The target was shikimate kinase, which uses ATP to phosphorylate shikimate. Its site combined glycine-rich loops and charged side chains with hydrophobic patches on the surrounding helices.

Target sequence: MSAFASAPVVVIGPMGAGKSSVGKRVAKALGVPFTDTDRVIARQHGPIPGIFADRGEPAFRELEAAAVRDALATGGVIAVGGGAVTHAATRDAMAGARVVLLTVSPEAVADRIAGSDRPLLANGGIDAWQTILDERAATYAELAHAVFDTSRRPMSHVVDDVVRWLRADAEATPDDAPTPDATTNEGTP

Starting design, a 66-residue minibinder: MKRLQLLKALILFLRAFDSWSDVVIFLKNRLGVPIGDIFEGFAIVEQLSEEEKEEVLARPDDEEEQ

Here is the predicted structure of the unmutated complex.
Amino acid sequence: MSAFASAPVVVIGPMGAGKSSVGKRVAKALGVPFTDTDRVIARQHGPIPGIFADRGEPAFRELEAAAVRDALATGGVIAVGGGAVTHAATRDAMAGARVVLLTVSPEAVADRIAGSDRPLLANGGIDAWQTILDERAATYAELAHAVFDTSRRPMSHVVDDVVRWLRADAEATPDDAPTPDATTNEGTP
Amino acid sequence: MKRLQLLKALILFLRAFDSWSDVVIFLKNRLGVPIGDIFEGFAIVEQLSEEEKEEVLARPDDEEEQ
């Protein structure tokens, strides 16, 4: 049993929030496994676009729910795709986990996809991204136990804040402790 | 979307977003890219070195027609 025998951690949030990058570094800092469910699905079932082409999105969502259940049984930090929360079986599987929401501004996303030009912005890509976020925002908010913005912050600072919160939550014990504030310095007298 | 533009978008999106399913769904459902083109583009990009990705990103968009 690891030093952090508390509930597993699921990282949720919109496309471009850095779920896998932050989640991987958080898991390393905590000494626990990291799972990216898209990579697991691809390893087991072939390339993600091939799954969509052969079997459709509903089948992908069922594979995703199964991957989330298996990752939760292993424990550690699990990064899920931005649309994972739209599937009821996946939301149900996460009920016992600690859920970390990463947020990102549309301006930061635009900067990350712009490269040296902005072809997708010219085609309304950031507006489409915003529409997807607007559709999902209530679900993200309802599931999240803690929220961390990635818009204008170094990734190391976001990782540090998430780790600090997770350590404070674990020290409150997973089942019986009073709910602490979701602050970064809970463990310091 | 033309093939070169799709490859550029895939390189940039996969670097920025690191969620393969989000990229697939976004391209398919919001940008209307045929799923077959997305599948082919993923396969090409996954085989590219970082140097080859930079070469693709530097190509003028009209080169695809040559």

All structures and binding outcomes here were computed predictions, not measurements.

At the start, the binder's first helix lay against target R112, I113 and L120, and the following loop met target S20, S21 and D38. The second helix reached target M15, K19, F52 and W129, while the third covered target P49.

## Candidate 1: L12V

The binder bearing L12V was predicted to engage the target about as tightly as the start, which remained the working design. In the first helix, L12 had only grazed target I113 and G115, whereas valine rested against I113 and S116. The shorter, branched side chain apparently served equally well.

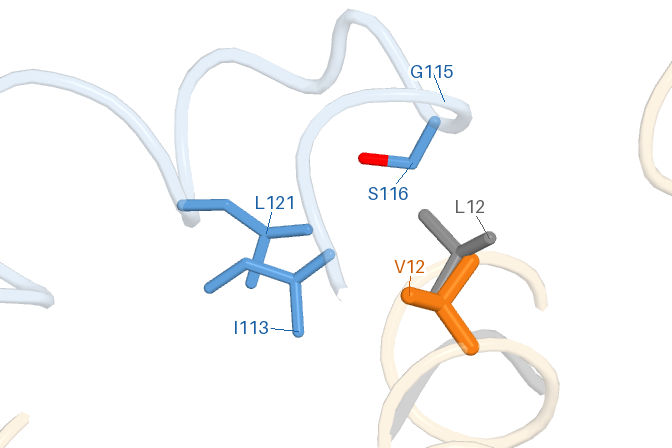
L12V near target I113, G115, S116 and L121, with the old side chain gray, the new one orange and target residues blue. Here and below, any dashes link polar atoms that lie close in one sampled model; only those that persist from model to model count as bonds in the text.

## Candidate 2: F17N/F42Y

Following F17N/F42Y, the binder was expected to bind less tightly, and the pair was dropped. First-helix F17 had covered target M15, G16, V109 and I113; asparagine kept only M15 and hydrogen-bonded to K19. Third-helix Y42 added target P47 to its P49 contact, while binder D18 lost its hydrogen bonds to target S21. Reduced hydrophobic packing was a plausible cause, though neither edit was isolated.

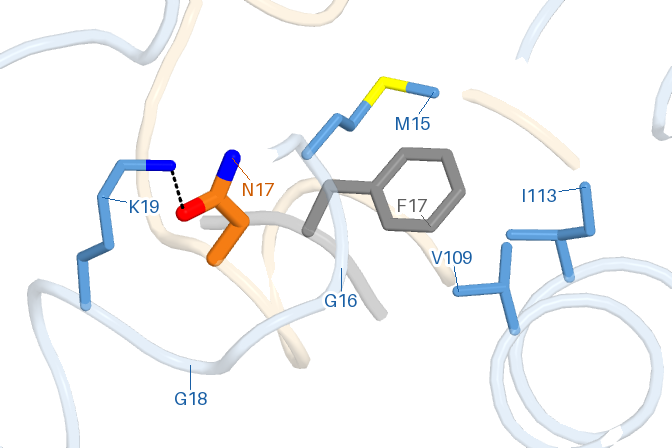
F17N beside target M15, G16, K19, V109 and I113.

## Candidate 3: D18V/F39R

D18V/F39R sharply lowered predicted affinity and was set aside. Valine in the binder's loop touched target M15 but could not replace the aspartate's hydrogen bonds to target S21. Third-helix R39 gave up target P47 and P49 and formed a salt bridge with D54. The binder also shifted position, and its F17 lost much of its packing, so the damage could not be assigned to one edit.

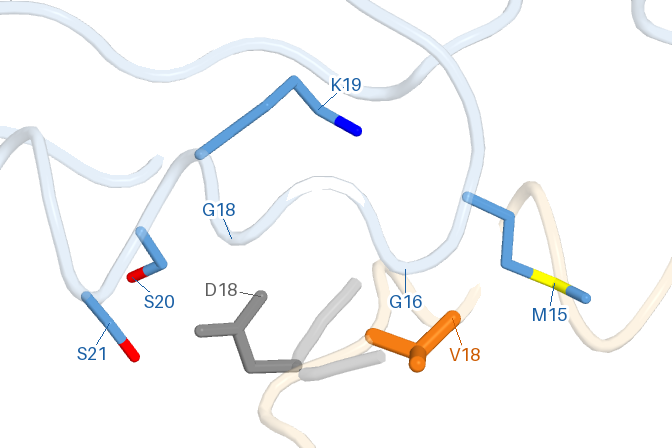
D18V near target M15, K19, S20 and S21.

## Candidate 4: W20P/I25F

W20P/I25F likely made a tighter binder, according to the prediction, and this became the working design. At the start of the second helix, W20 had contacted target R39, A42 and I48 and made a backbone hydrogen bond to D38; proline simply rested on D38. Binder F25 kept target E57 and exchanged F52 for I132. Elsewhere, binder F17 reached target W129, and binder A16 gained a backbone hydrogen bond to target G16. Proline often suits a helix's first turn, and phenylalanine reaches farther than isoleucine, so either could have helped.

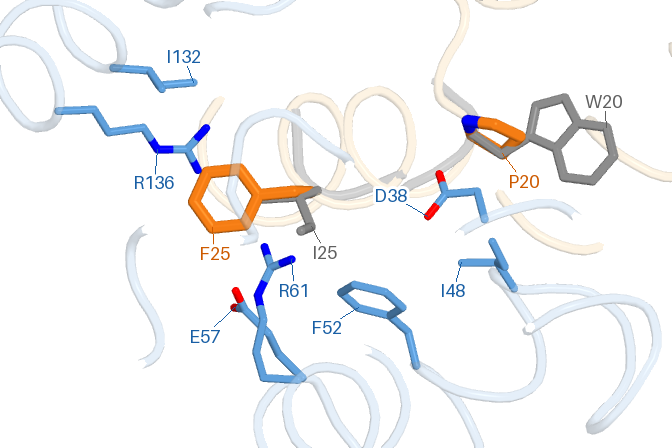
W20P/I25F with target D38, I48, F52, E57 and I132.

## Candidate 5: F39V

The binder bearing F39V engaged the target more tightly in the model, and the edit was carried forward. F39 had spanned target P47, P49 and G50, whereas valine touched only P49. Binder A16 also lost its hydrogen bond to target G16. These reduced contacts did not explain the gain.

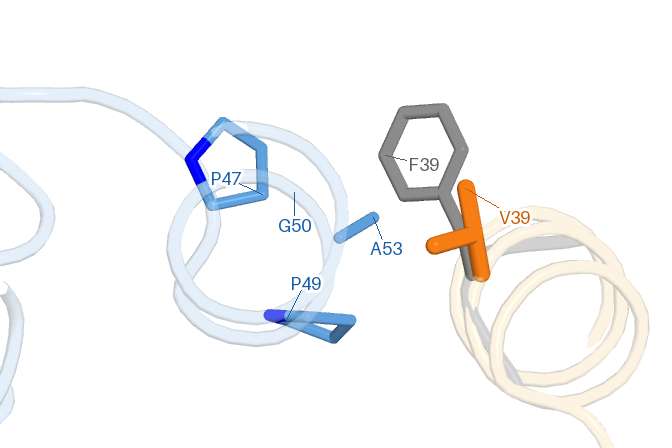
F39V beside target P47, P49, G50 and A53.

## Candidate 6: P34S

Following P34S, the binder was predicted to bind about as tightly as the working design, which stayed unchanged. Neither residue made a lasting target contact from the loop between the second and third helices, which probably explained the tolerance.

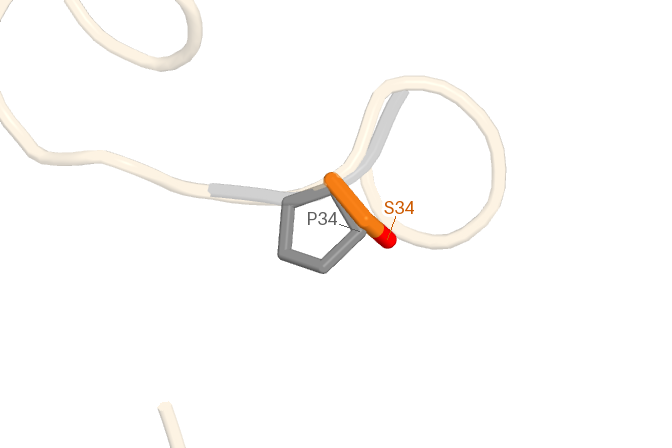
P34S, with no target residue close enough to be drawn.

## Candidate 7: V24F

V24F greatly lowered computed affinity and was rejected. Both side chains sat against target P49 and F52 from the second helix, but binder D18 lost its contact with target G18 and its hydrogen bonds to the K19 and S20 backbone. The ring may have been too bulky, disturbing the loop's fit from a distance.

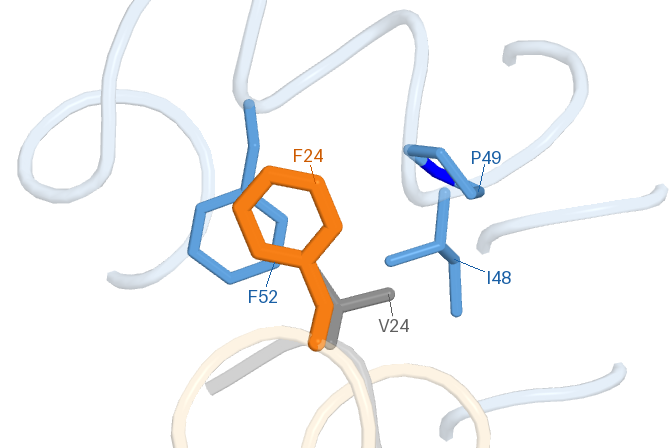
V24F against target I48, P49 and F52.

## Candidate 8: F13L/R30P

F13L/R30P likely left predicted binding neither tighter nor looser, and was not kept. First-helix L13 retained target L121 but lost I113. At the end of the second helix, P30 still met target A128 and I132, without arginine's salt bridge to E135. That bridge seemed dispensable, although new contacts from binder M1 and A9 might have compensated.

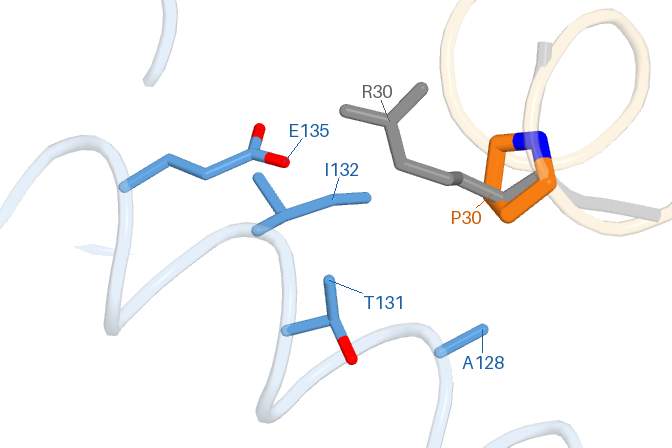
R30P near target A128, T131, I132 and E135.

## Candidate 9: V24G/D61S

The binder bearing V24G/D61S was modelled as engaging the target less tightly, so the working design stood. Glycine lost target P49 and only brushed F52, while binder F25 moved from target I132 toward F52 and F60. In the fifth helix, D61S removed just a glancing contact with target R118. Lost packing at position 24 seemed the likelier cause, perhaps compounded by glycine's flexibility in a helix, but the pairing left this unproven.

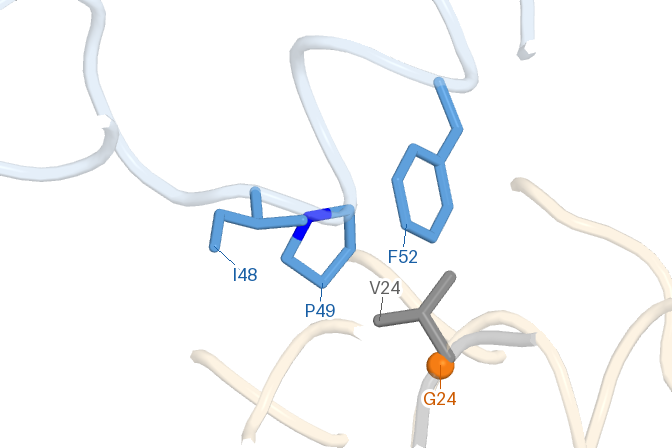
V24G beside target I48, P49 and F52.

## Candidate 10: F25H/F26Y

Following F25H/F26Y, binding was expected to stay about as tight, and neither second-helix edit was adopted. H25 hydrogen-bonded to target E57 but lost I132. Y26 preserved the packing against target M15, G125, A128, W129 and I132, adding a hydrogen bond to the G125 backbone. The new bonds may only have repaid the cost of taking polar groups out of water.

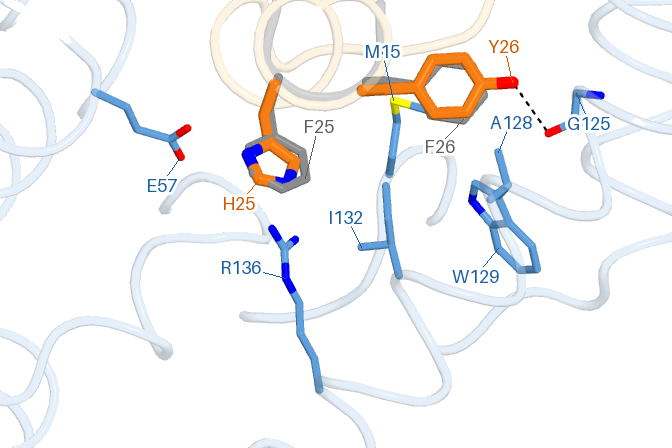
F25H/F26Y among target M15, E57, G125, W129 and I132.

## Candidate 11: L10I/D18E

L10I/D18E raised predicted affinity, and both edits entered the working design. First-helix position 10 had no persistent target contact before or after. Like the aspartate, E18 lay against target G18 and S20 and hydrogen-bonded to the backbone of target K19, S20 and S21 and to the S21 side chain. A carboxylate suits this phosphate-binding segment, and glutamate's longer reach may have eased the geometry. The unchanged contacts, however, did not show which edit helped.

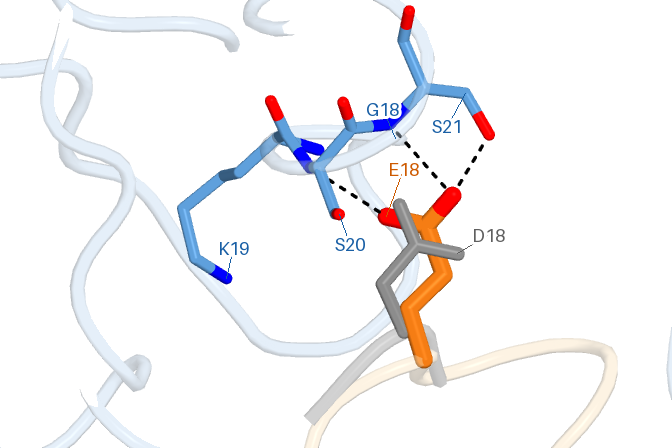
D18E with target G18, K19, S20 and S21.

## Candidate 12: F13L/F25Y

F13L/F25Y likely made the modelled binder neither tighter nor looser, and the working design was retained. Binder L13 kept target I113 and L121, and binder Y25 kept target E57 and I132. The added hydroxyl found no hydrogen-bond partner on the target, consistent with the lack of benefit.

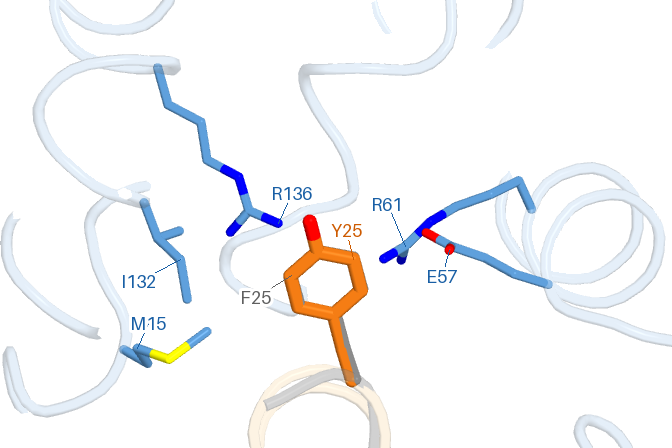
F25Y near target E57, R61, I132 and R136.

## Candidate 13: F17L/D22Y

The binder bearing F17L/D22Y was predicted to engage the target far less tightly and was discarded. L17 kept target M15 but lost W129. Second-helix D22 had formed a salt bridge with target K19 and a hydrogen bond to the G82 backbone. Tyrosine lost both, although it reached target P14 and I132 and hydrogen-bonded to R136. Binder E18 also lost its bond to the target K19 backbone. Replacing a compact anion with a large neutral ring probably hurt, but F17L could have contributed.

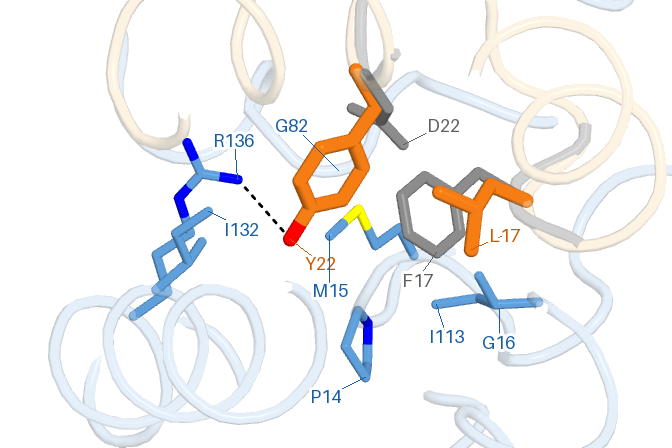
F17L/D22Y among target P14, M15, G82, I132 and R136.

## Candidate 14: R30I

Following R30I, the binder was expected to bind about as tightly as before, and arginine stayed. Isoleucine kept target I132 and added A128 while giving up the salt bridge to E135. This single edit suggested that nonpolar packing could stand in for the charge pair.

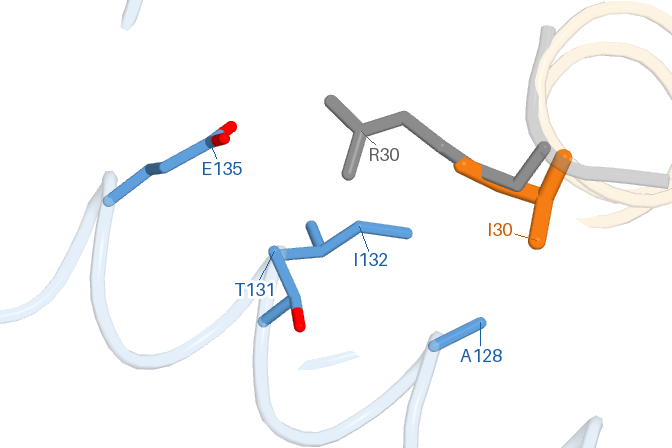
R30I beside target A128, T131, I132 and E135.

## Candidate 15: L12R/F13L

L12R/F13L kept computed affinity essentially unchanged and was not carried forward. Binder L12 by now lay against target R118 and L121, whereas arginine touched G115 instead. Binder L13 again held target I113 and L121. As with valine earlier, position 12 appeared undemanding.

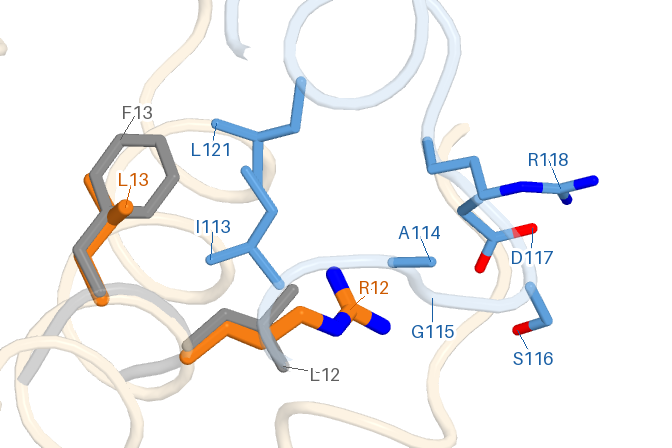
L12R/F13L near target I113, G115, R118 and L121.

## Candidate 16: F13I/F26S

F13I/F26S likely made a much looser binder in the prediction, and was dropped. I13 only skimmed target M15, I113 and L121. S26 lost target G125 and W129 and scarcely reached M15, A128 and I132. Binder F17 and E18 lost contacts too. Serine probably left the hydrophobic pocket unfilled, though poorer packing at position 13 may have shared the blame.

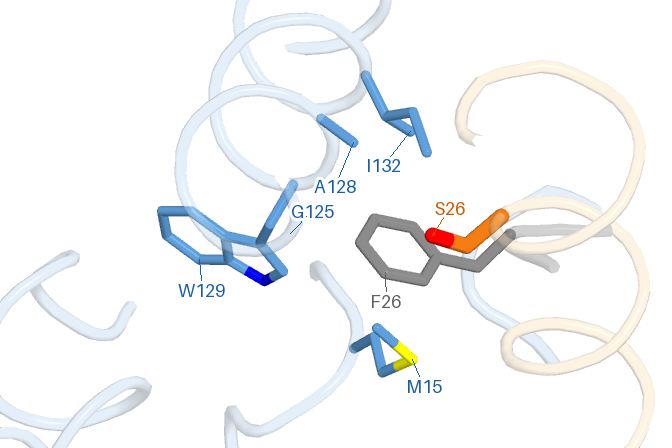
F26S with target M15, G125, A128, W129 and I132.

## The final design

Candidate 11 was the overall best, carrying L10I/D18E/W20P/I25F/F39V. It was predicted to bind far better than the start, with a confidently modelled interface.

Final sequence: MKRLQLLKAIILFLRAFESPSDVVFFLKNRLGVPIGDIVEGFAIVEQLSEEEKEEVLARPDDEEEQ

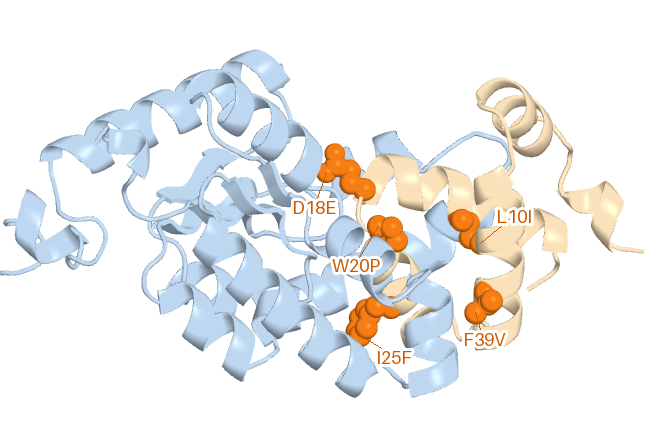
The whole final complex, with the target pale blue, the binder pale orange and side chains that differ from the start as orange spheres.

## What the target wanted

The predictions favored acidic binder residues at the polar center: E18 against target G18 through S21, and D22 paired with target K19. Binder S19 and S21 hydrogen-bonded to target D38 but were never varied.

Around this center they favored hydrophobic packing: phenylalanine at binder position 17 and phenylalanine or tyrosine at 26 against target M15 and W129, and valines at 24 and 39 against target P49. Binder P20 and F25 were favored as a pair. Leucine was tolerated at 13, as were histidine and tyrosine at 25, and positions 12, 30 and 34 accepted every substitution tried.

The clearest thing to avoid was a bulky ring at binder position 24. Paired edits also argued against glycine there, small polar residues at 17 or 26, and loss of the acid at 18 or 22. An added hydrogen bond or salt bridge was no guarantee of tighter predicted binding.